Interviewer: We begin with a 91-residue minibinder and its target, a response regulator from Ktedonobacterales.

The starting design: QFSLKKRSLKSLAKILENMGKIYARKTGESEESVMKDGSDFKKLSKKDLIDVAEKFFKLFQKYRKENGEEEDEEYDKSMKEFLKELKKALQ

The target: MIQQETCSPAQTTSPAFKLIIVVEDDADFGACLIQMIREETPYRAIHAHDAFEALRMTGHFKFDLFLLDYQLPGIDGLDLYDLLRSTEGHENVPALFITASSRLPQKELEKRKLHSLYKPFELDELTRTLRELLEPQEA

Predicted structure:
Amino acid sequence: MIQQETCSPAQTTSPAFKLIIVVEDDADFGACLIQMIREETPYRAIHAHDAFEALRMTGHFKFDLFLLDYQLPGIDGLDLYDLLRSTEGHENVPALFITASSRLPQKELEKRKLHSLYKPFELDELTRTLRELLEPQEA
Amino acid sequence: QFSLKKRSLKSLAKILENMGKIYARKTGESEESVMKDGSDFKKLSKKDLIDVAEKFFKLFQKYRKENGEEEDEEYDKSMKEFLKELKKALQ
Repeated sequence: MIQQETCSPAQTTSPAFKLIIVVEDDADFGACLIQMIREETPYRAIHAHDAFEALRMTGHFKFDLFLLDYQLPGIDGLDLYDLLRSTEGHENVPALFITASSRLPQKELEKRKLHSLYKPFELDELTRTLRELLEPQEA
Repeated sequence: QFSLKKRSLKSLAKILENMGKIYARKTGESEESVMKDGSDFKKLSKKDLIDVAEKFFKLFQKYRKENGEEEDEEYDKSMKEFLKELKKALQ
């Protein structure tokens, strides 16, 4: 039995998109990040307000990048990074840390080869870094 | 590209093991003390994993309080929702 699947060509050629989780406890800044990503990149983003919301979301979505505020209630962004990467399907997902804090453990980030941006940052700095992490084959 | 998927027992055990390691590092307690018997969490029953999850969430709440973090109703709600989903996935 041969099944014939005929659909509108436009729908069968939808491009794959990258999905970013943005973990930021400040609702206004988190919404701003979501808007910047949606308006200025081909990527999609979901906002989580804390570590547990982010962990819940890894059970419902497969993320291609973790965009993490370092300063989060309870556990810090680096601890959250380790937790998120322990979830199935996320073991190799890159992360970008965004922080206003000079207390970011730069030595630990360099050791792990993790990227960070300090607030305030420019929009093109954010979009360039996201592209580098999500599409690493550019030379 | 999105798929709804059920968490595996292995994935949940790894999450809880890492929560224990994080707690030990933050408090200076040994991993053996925090994780009790140095267990291979992948060998625990589903009910035992739920008990561990409840223990660790209480430990992290205590840690936050002792470190001067203010009560945060939305954070507590998120934590309870995660525990609720974890229990559902293990049943």

How does the binder sit?

Designer: Its opening loop lies by the target's Gly59 and Phe61. Helix 1 runs past target Thr87 and Leu83 to Asp79, while helix 3 covers target Phe52 and Arg56. Every structure and binding effect here is computed, not measured.

Interviewer: Does Leu4Tyr/Arg7Trp/Glu85Val reduce predicted binding?

Designer: No, it holds, and the start remains the running best. Trp7 trades arginine's hydrogen bonds to the target backbone at Leu55 and Arg56 for packing. Tyr4 settles against target His60, while Val85 gives up a salt bridge to target Arg56. Gains and losses may cancel.

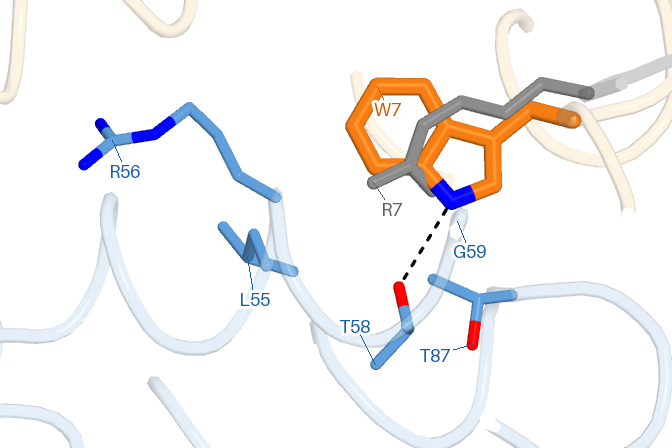
Arg7Trp near target Leu55, Arg56 and Gly59, with the old side chain gray, the new orange and target residues blue. These views use one predicted model apiece and draw its polar contacts as dashes; a bond that most other predictions lack is treated as absent in the text.

Interviewer: Does Ser11Thr/Lys14Asp compromise recognition?

Designer: No, predicted recognition is essentially unaffected. Thr11 exchanges a hydrogen bond to the target's Glu88 backbone for packing on Thr87, and the shorter Asp14 only grazes target Ser86. Neither is kept.

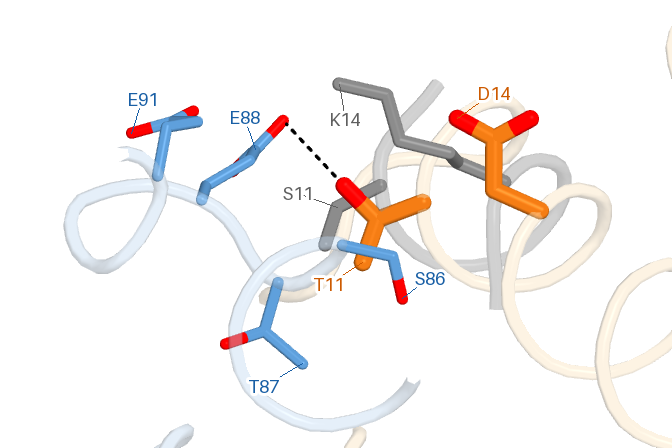
Ser11Thr/Lys14Asp beside target Ser86, Thr87 and Glu88.

Interviewer: Briefly: Arg7Lys/Ser78Gly/Ala89Asn and binding?

Designer: The prediction is severe impairment. Lys7 pairs with target Glu88, abandoning arginine's hydrogen bonds around Thr58. Gly78 loses the bond to target Asp50 and may weaken helix 3. Position 89 has no lasting contact either way.

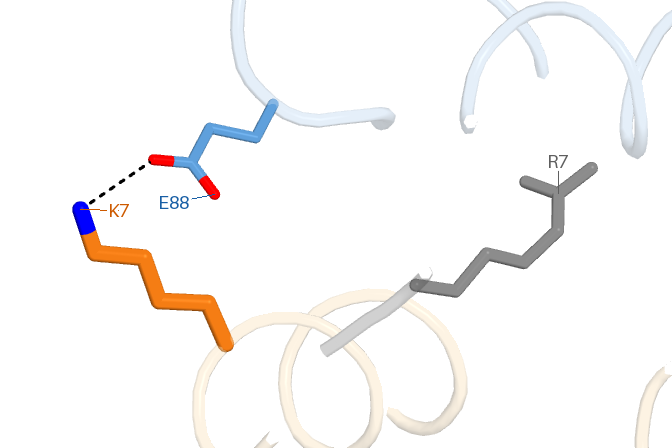
Arg7Lys and target Glu88, with the old binder laid onto the new pose.

Interviewer: In the model, does Gln1Arg/Lys14Pro/Glu69Asp tighten or loosen the complex?

Designer: Neither, so we keep the start. Arg1 finds no stable partner, and Pro14 still touches target Ser86. Asp69 rests on target Pro73 instead of bonding to the Gly74 backbone, so that bond looks dispensable.

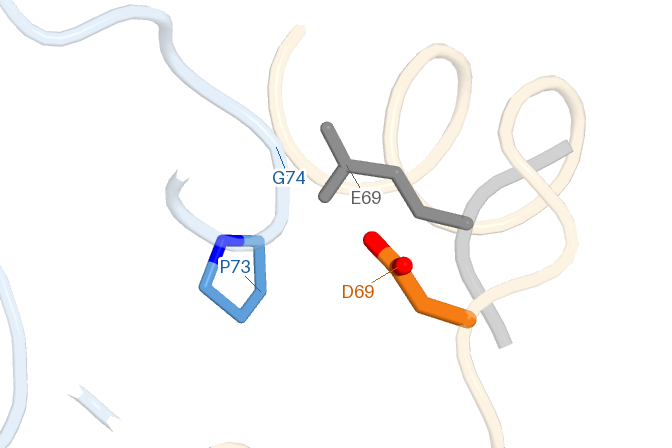
Glu69Asp by target Pro73 and Gly74, with the old binder laid onto the new pose.

Interviewer: Would swapping the running best for Arg25Trp/Lys26Asn improve our hit?

Designer: No, it is a major predicted setback, with no reliable placement of the binder. Both original side chains form salt bridges with target Asp79, and Lys26 also reaches Asp76. Neutral replacements probably leave that acidic patch unsatisfied.

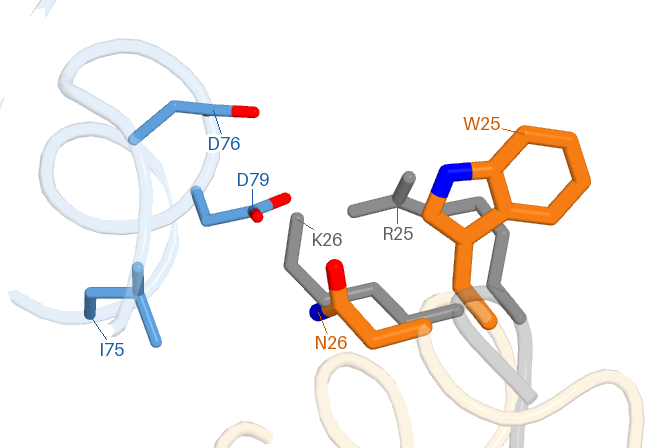
Arg25Trp/Lys26Asn near target Asp76 and Asp79, laid onto the earlier design's pose.

Interviewer: Is Ile22Val/Ser78Thr expected to reduce binding?

Designer: Yes, sharply, and the pose becomes uncertain. Valine may be too short to replace Ile22 against target Asp79 and Leu83. Threonine adds a branch where Ser78 bonds to target Asp50. I cannot separate their effects.

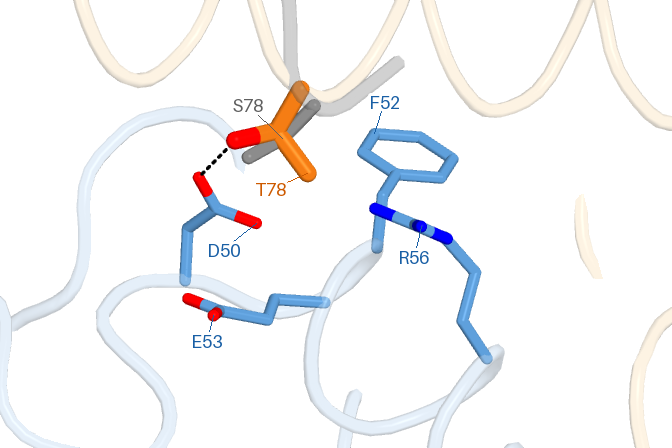
Ser78Thr near target Asp50, Phe52 and Glu53.

Interviewer: Does Arg64Lys/Tyr75Pro compromise recognition?

Designer: Yes, in the model it does. Lys64, in helix 2, loses arginine's contact with target Gly74. Tyr75 spans target Asp50, Phe52 and Pro73, whereas proline reaches only Pro73 and may distort helix 3.

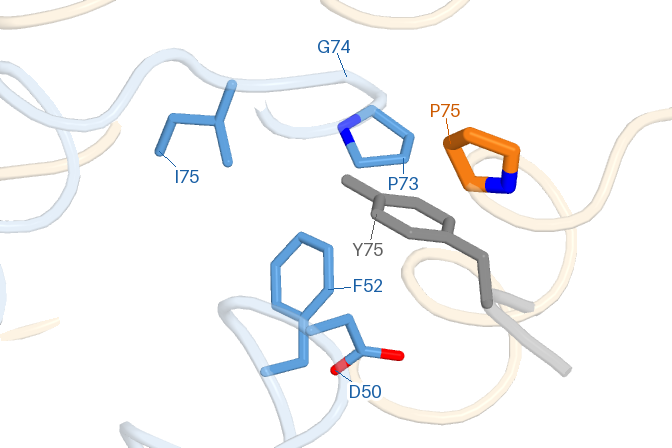
Tyr75Pro by target Asp50, Phe52 and Pro73.

Interviewer: What about Ile22Phe/Glu85Gln and binding?

Designer: Predicted binding is badly impaired, and the binder docks differently. Phe22 lies on target Pro73 and Gly74, away from Leu83, and Gln85 loses target Arg56 and His60. Since Val85 was tolerated, I suspect the bulky ring, though neither mutation is isolated.

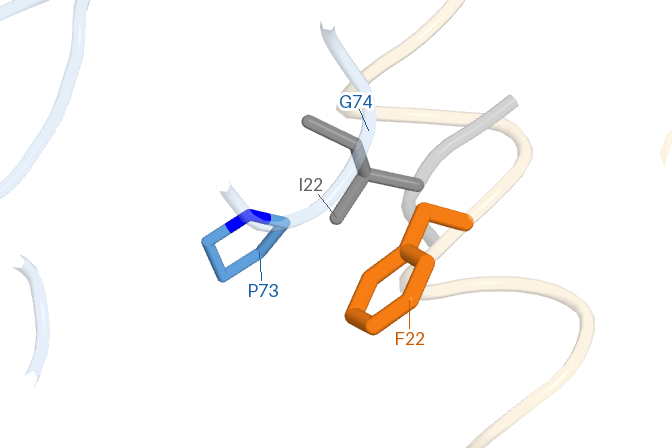
Ile22Phe by target Pro73 and Gly74, with the old binder laid onto the new pose.

Interviewer: Does Lys26Gly/Phe60His/Glu85Pro tighten or loosen the modelled complex?

Designer: It loosens it greatly, leaving no trustworthy pose. The mutations remove the charge facing target Asp76 and Asp79, put a more polar ring where Phe60 meets target Ile75, and insert proline into helix 3. Any could contribute.

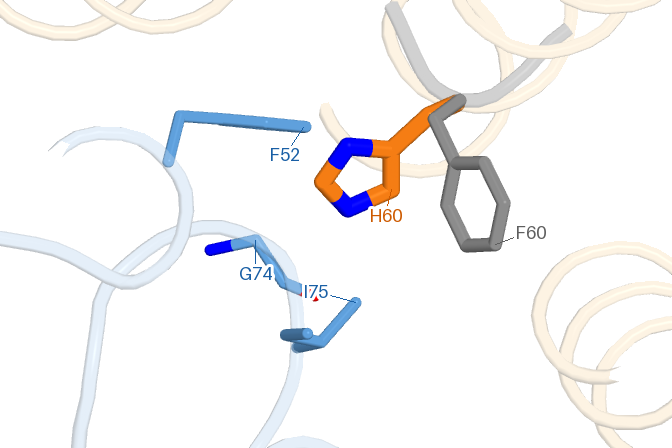
Phe60His near target Phe52, Gly74 and Ile75, laid onto the earlier design's pose.

Interviewer: Would moving to Leu4Arg/Ser78Thr improve our hit?

Designer: No, the model shows a setback. Leu4 brushes target His60, but Arg4 holds nothing consistently. Thr78 keeps the bond to target Asp50 and adds packing on Glu53, so local contacts explain little. Elsewhere, binder Ser8 and Glu81 lose their partners.

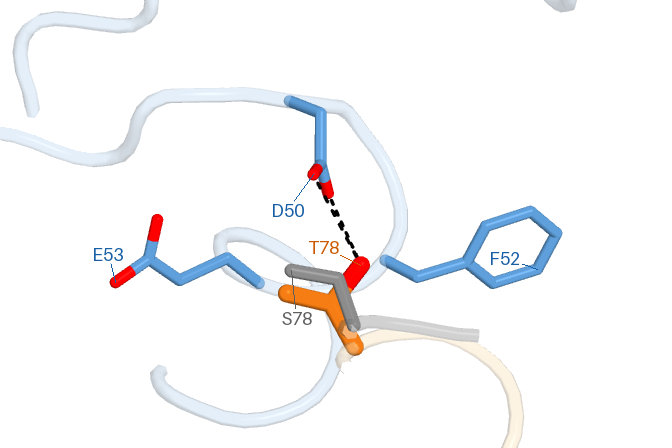
Ser78Thr among target Asp50, Phe52 and Glu53.

Interviewer: Does Ser3Asp/Lys26Glu reduce binding?

Designer: Yes, predicted binding falls. Asp3 gives up only a glancing contact with target His60. Glu26, however, replaces two salt bridges with a negative charge beside target Asp79, making repulsion the likely cause. Helix 2 also loses its contacts.

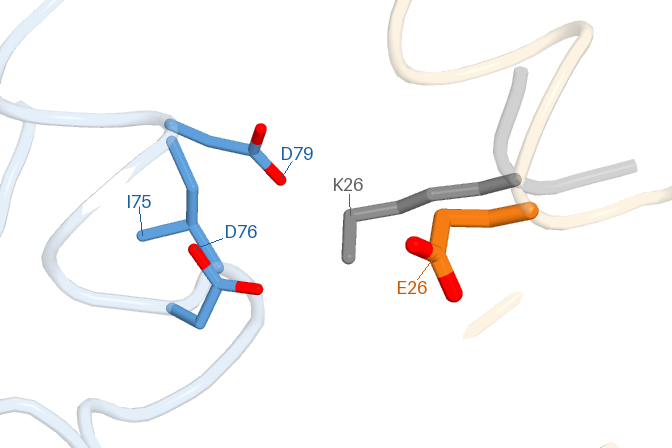
Lys26Glu near target Asp76 and Asp79.

Interviewer: Does Gln1Glu/Arg7Leu/Ser78Phe compromise recognition?

Designer: No, predicted recognition improves greatly, and this becomes the running best. Leu7 replaces arginine's hydrogen bonds with packing on target Gly59 and Thr87. Phe78 leaves target Asp50 for Phe52 and Leu55, while Glu1 makes no persistent contact.

The pose shifts, with binder Phe2 gaining target Arg56 and Met57, and Ser3's backbone bonding to target His60. Those gains also appeared in round 4 without benefit, so the new nonpolar packing may matter more.

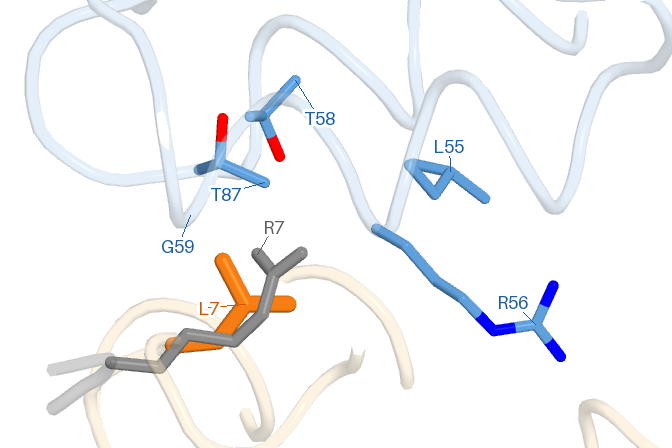
Arg7Leu near target Thr58, Gly59 and Thr87.

Interviewer: In short, Phe2Tyr/Phe78Ser and binding?

Designer: The model says it improves, so both carry forward into the running best. Tyr2 keeps phenylalanine's contacts with target Arg56, Met57, His60 and Phe61, and its hydroxyl may suit that partly polar surface. Ser78 still touches target Phe52, which binder Met79 regains, and binder Lys26 recovers target Asp76. Either mutation could be responsible, but a ring at 78 appears unnecessary.

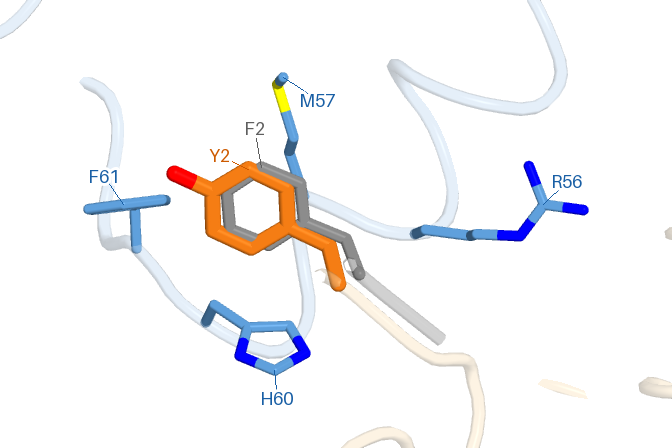
Phe2Tyr against target Arg56, Met57, His60 and Phe61.

Interviewer: Does Ser3Leu/Ser11Thr/Asn18Thr tighten or loosen the complex?

Designer: The computed complex loosens considerably. Leu3 touches target His60 without the backbone bond, and Thr11 drops its bond to target Glu88. Thr18 keeps its bond to target Ser86 and adds packing on Asp82 and Leu83. Binder Tyr2 and Lys6 also lose contacts, suggesting an unsettled opening loop.

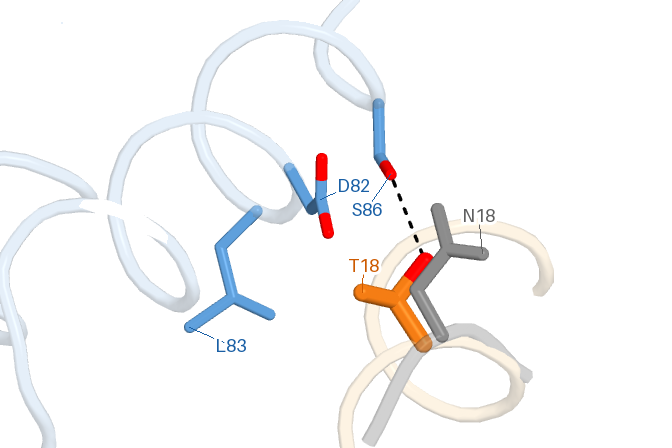
Asn18Thr beside target Asp82, Leu83 and Ser86.

Interviewer: Would adopting Tyr2Lys/Ser3Ile/Ile15Ala improve our hit?

Designer: No, the predicted setback is large, and no dependable pose emerges. The mutations remove the ring on target Phe61, add bulk by His60 and trim the side chain resting on Thr87. Several supports probably weaken together.

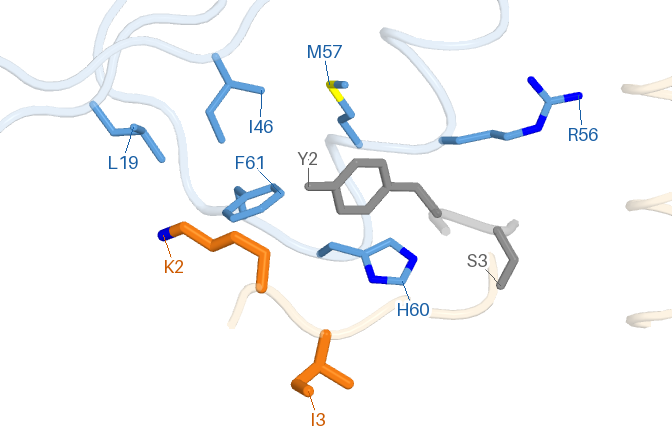
Tyr2Lys/Ser3Ile near target Met57, His60 and Phe61, laid onto the earlier design's pose.

Interviewer: Does Tyr2Lys/Lys6Glu/Lys14Glu reduce binding?

Designer: Yes, steeply, according to the model. Lys2 keeps none of tyrosine's contacts. Glu6 exchanges packing on target Gly59 and His60 for a backbone bond to Gly59, while Glu14 still touches target Ser86. Both Lys2 variants fare poorly, which points toward the missing ring without proving it.

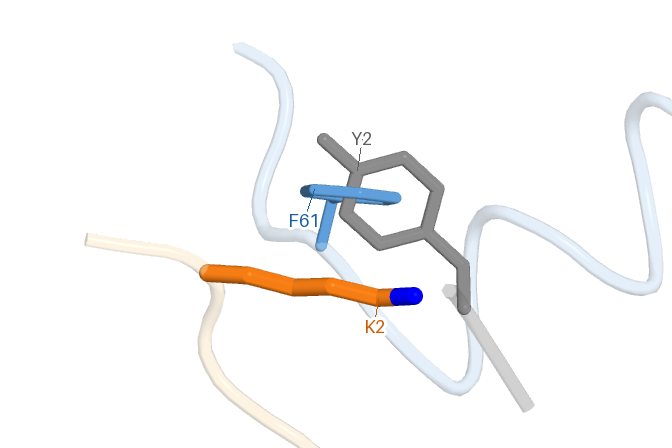
Tyr2Lys and target Phe61, with the old binder laid onto the new pose.

Interviewer: Which design comes out best overall?

Designer: The one from round 13, which carries Gln1Glu/Phe2Tyr/Arg7Leu relative to the start. It is predicted to bind far better, with a confidently modelled interface.

Its sequence: EYSLKKLSLKSLAKILENMGKIYARKTGESEESVMKDGSDFKKLSKKDLIDVAEKFFKLFQKYRKENGEEEDEEYDKSMKEFLKELKKALQ

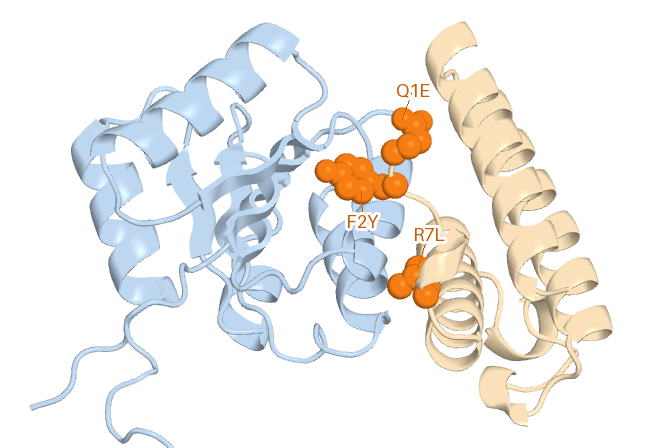
The final complex, with the target pale blue, the binder pale orange and side chains differing from the start as orange spheres.

Interviewer: What does this target want from a binder?

Designer: The predictions favor an aromatic ring at binder position 2, against target Met57, His60 and Phe61, with a small serine at 3 and leucine at 7 on target Gly59 and Thr87. Helix 1 does best with Ile15, Met19 and Ile22 along target Thr87 and Leu83, then positive Arg25 and Lys26 facing target Asp76, Asp79 and Asp82. In helix 3, Tyr75, Ser78, Met79 and Phe82 cover target Phe52.

Because mutations always come in groups, the cautions are inferences: avoid losing the ring at 2, resizing Ile22, neutralizing or reversing the charge at 26, and putting proline in helix 3.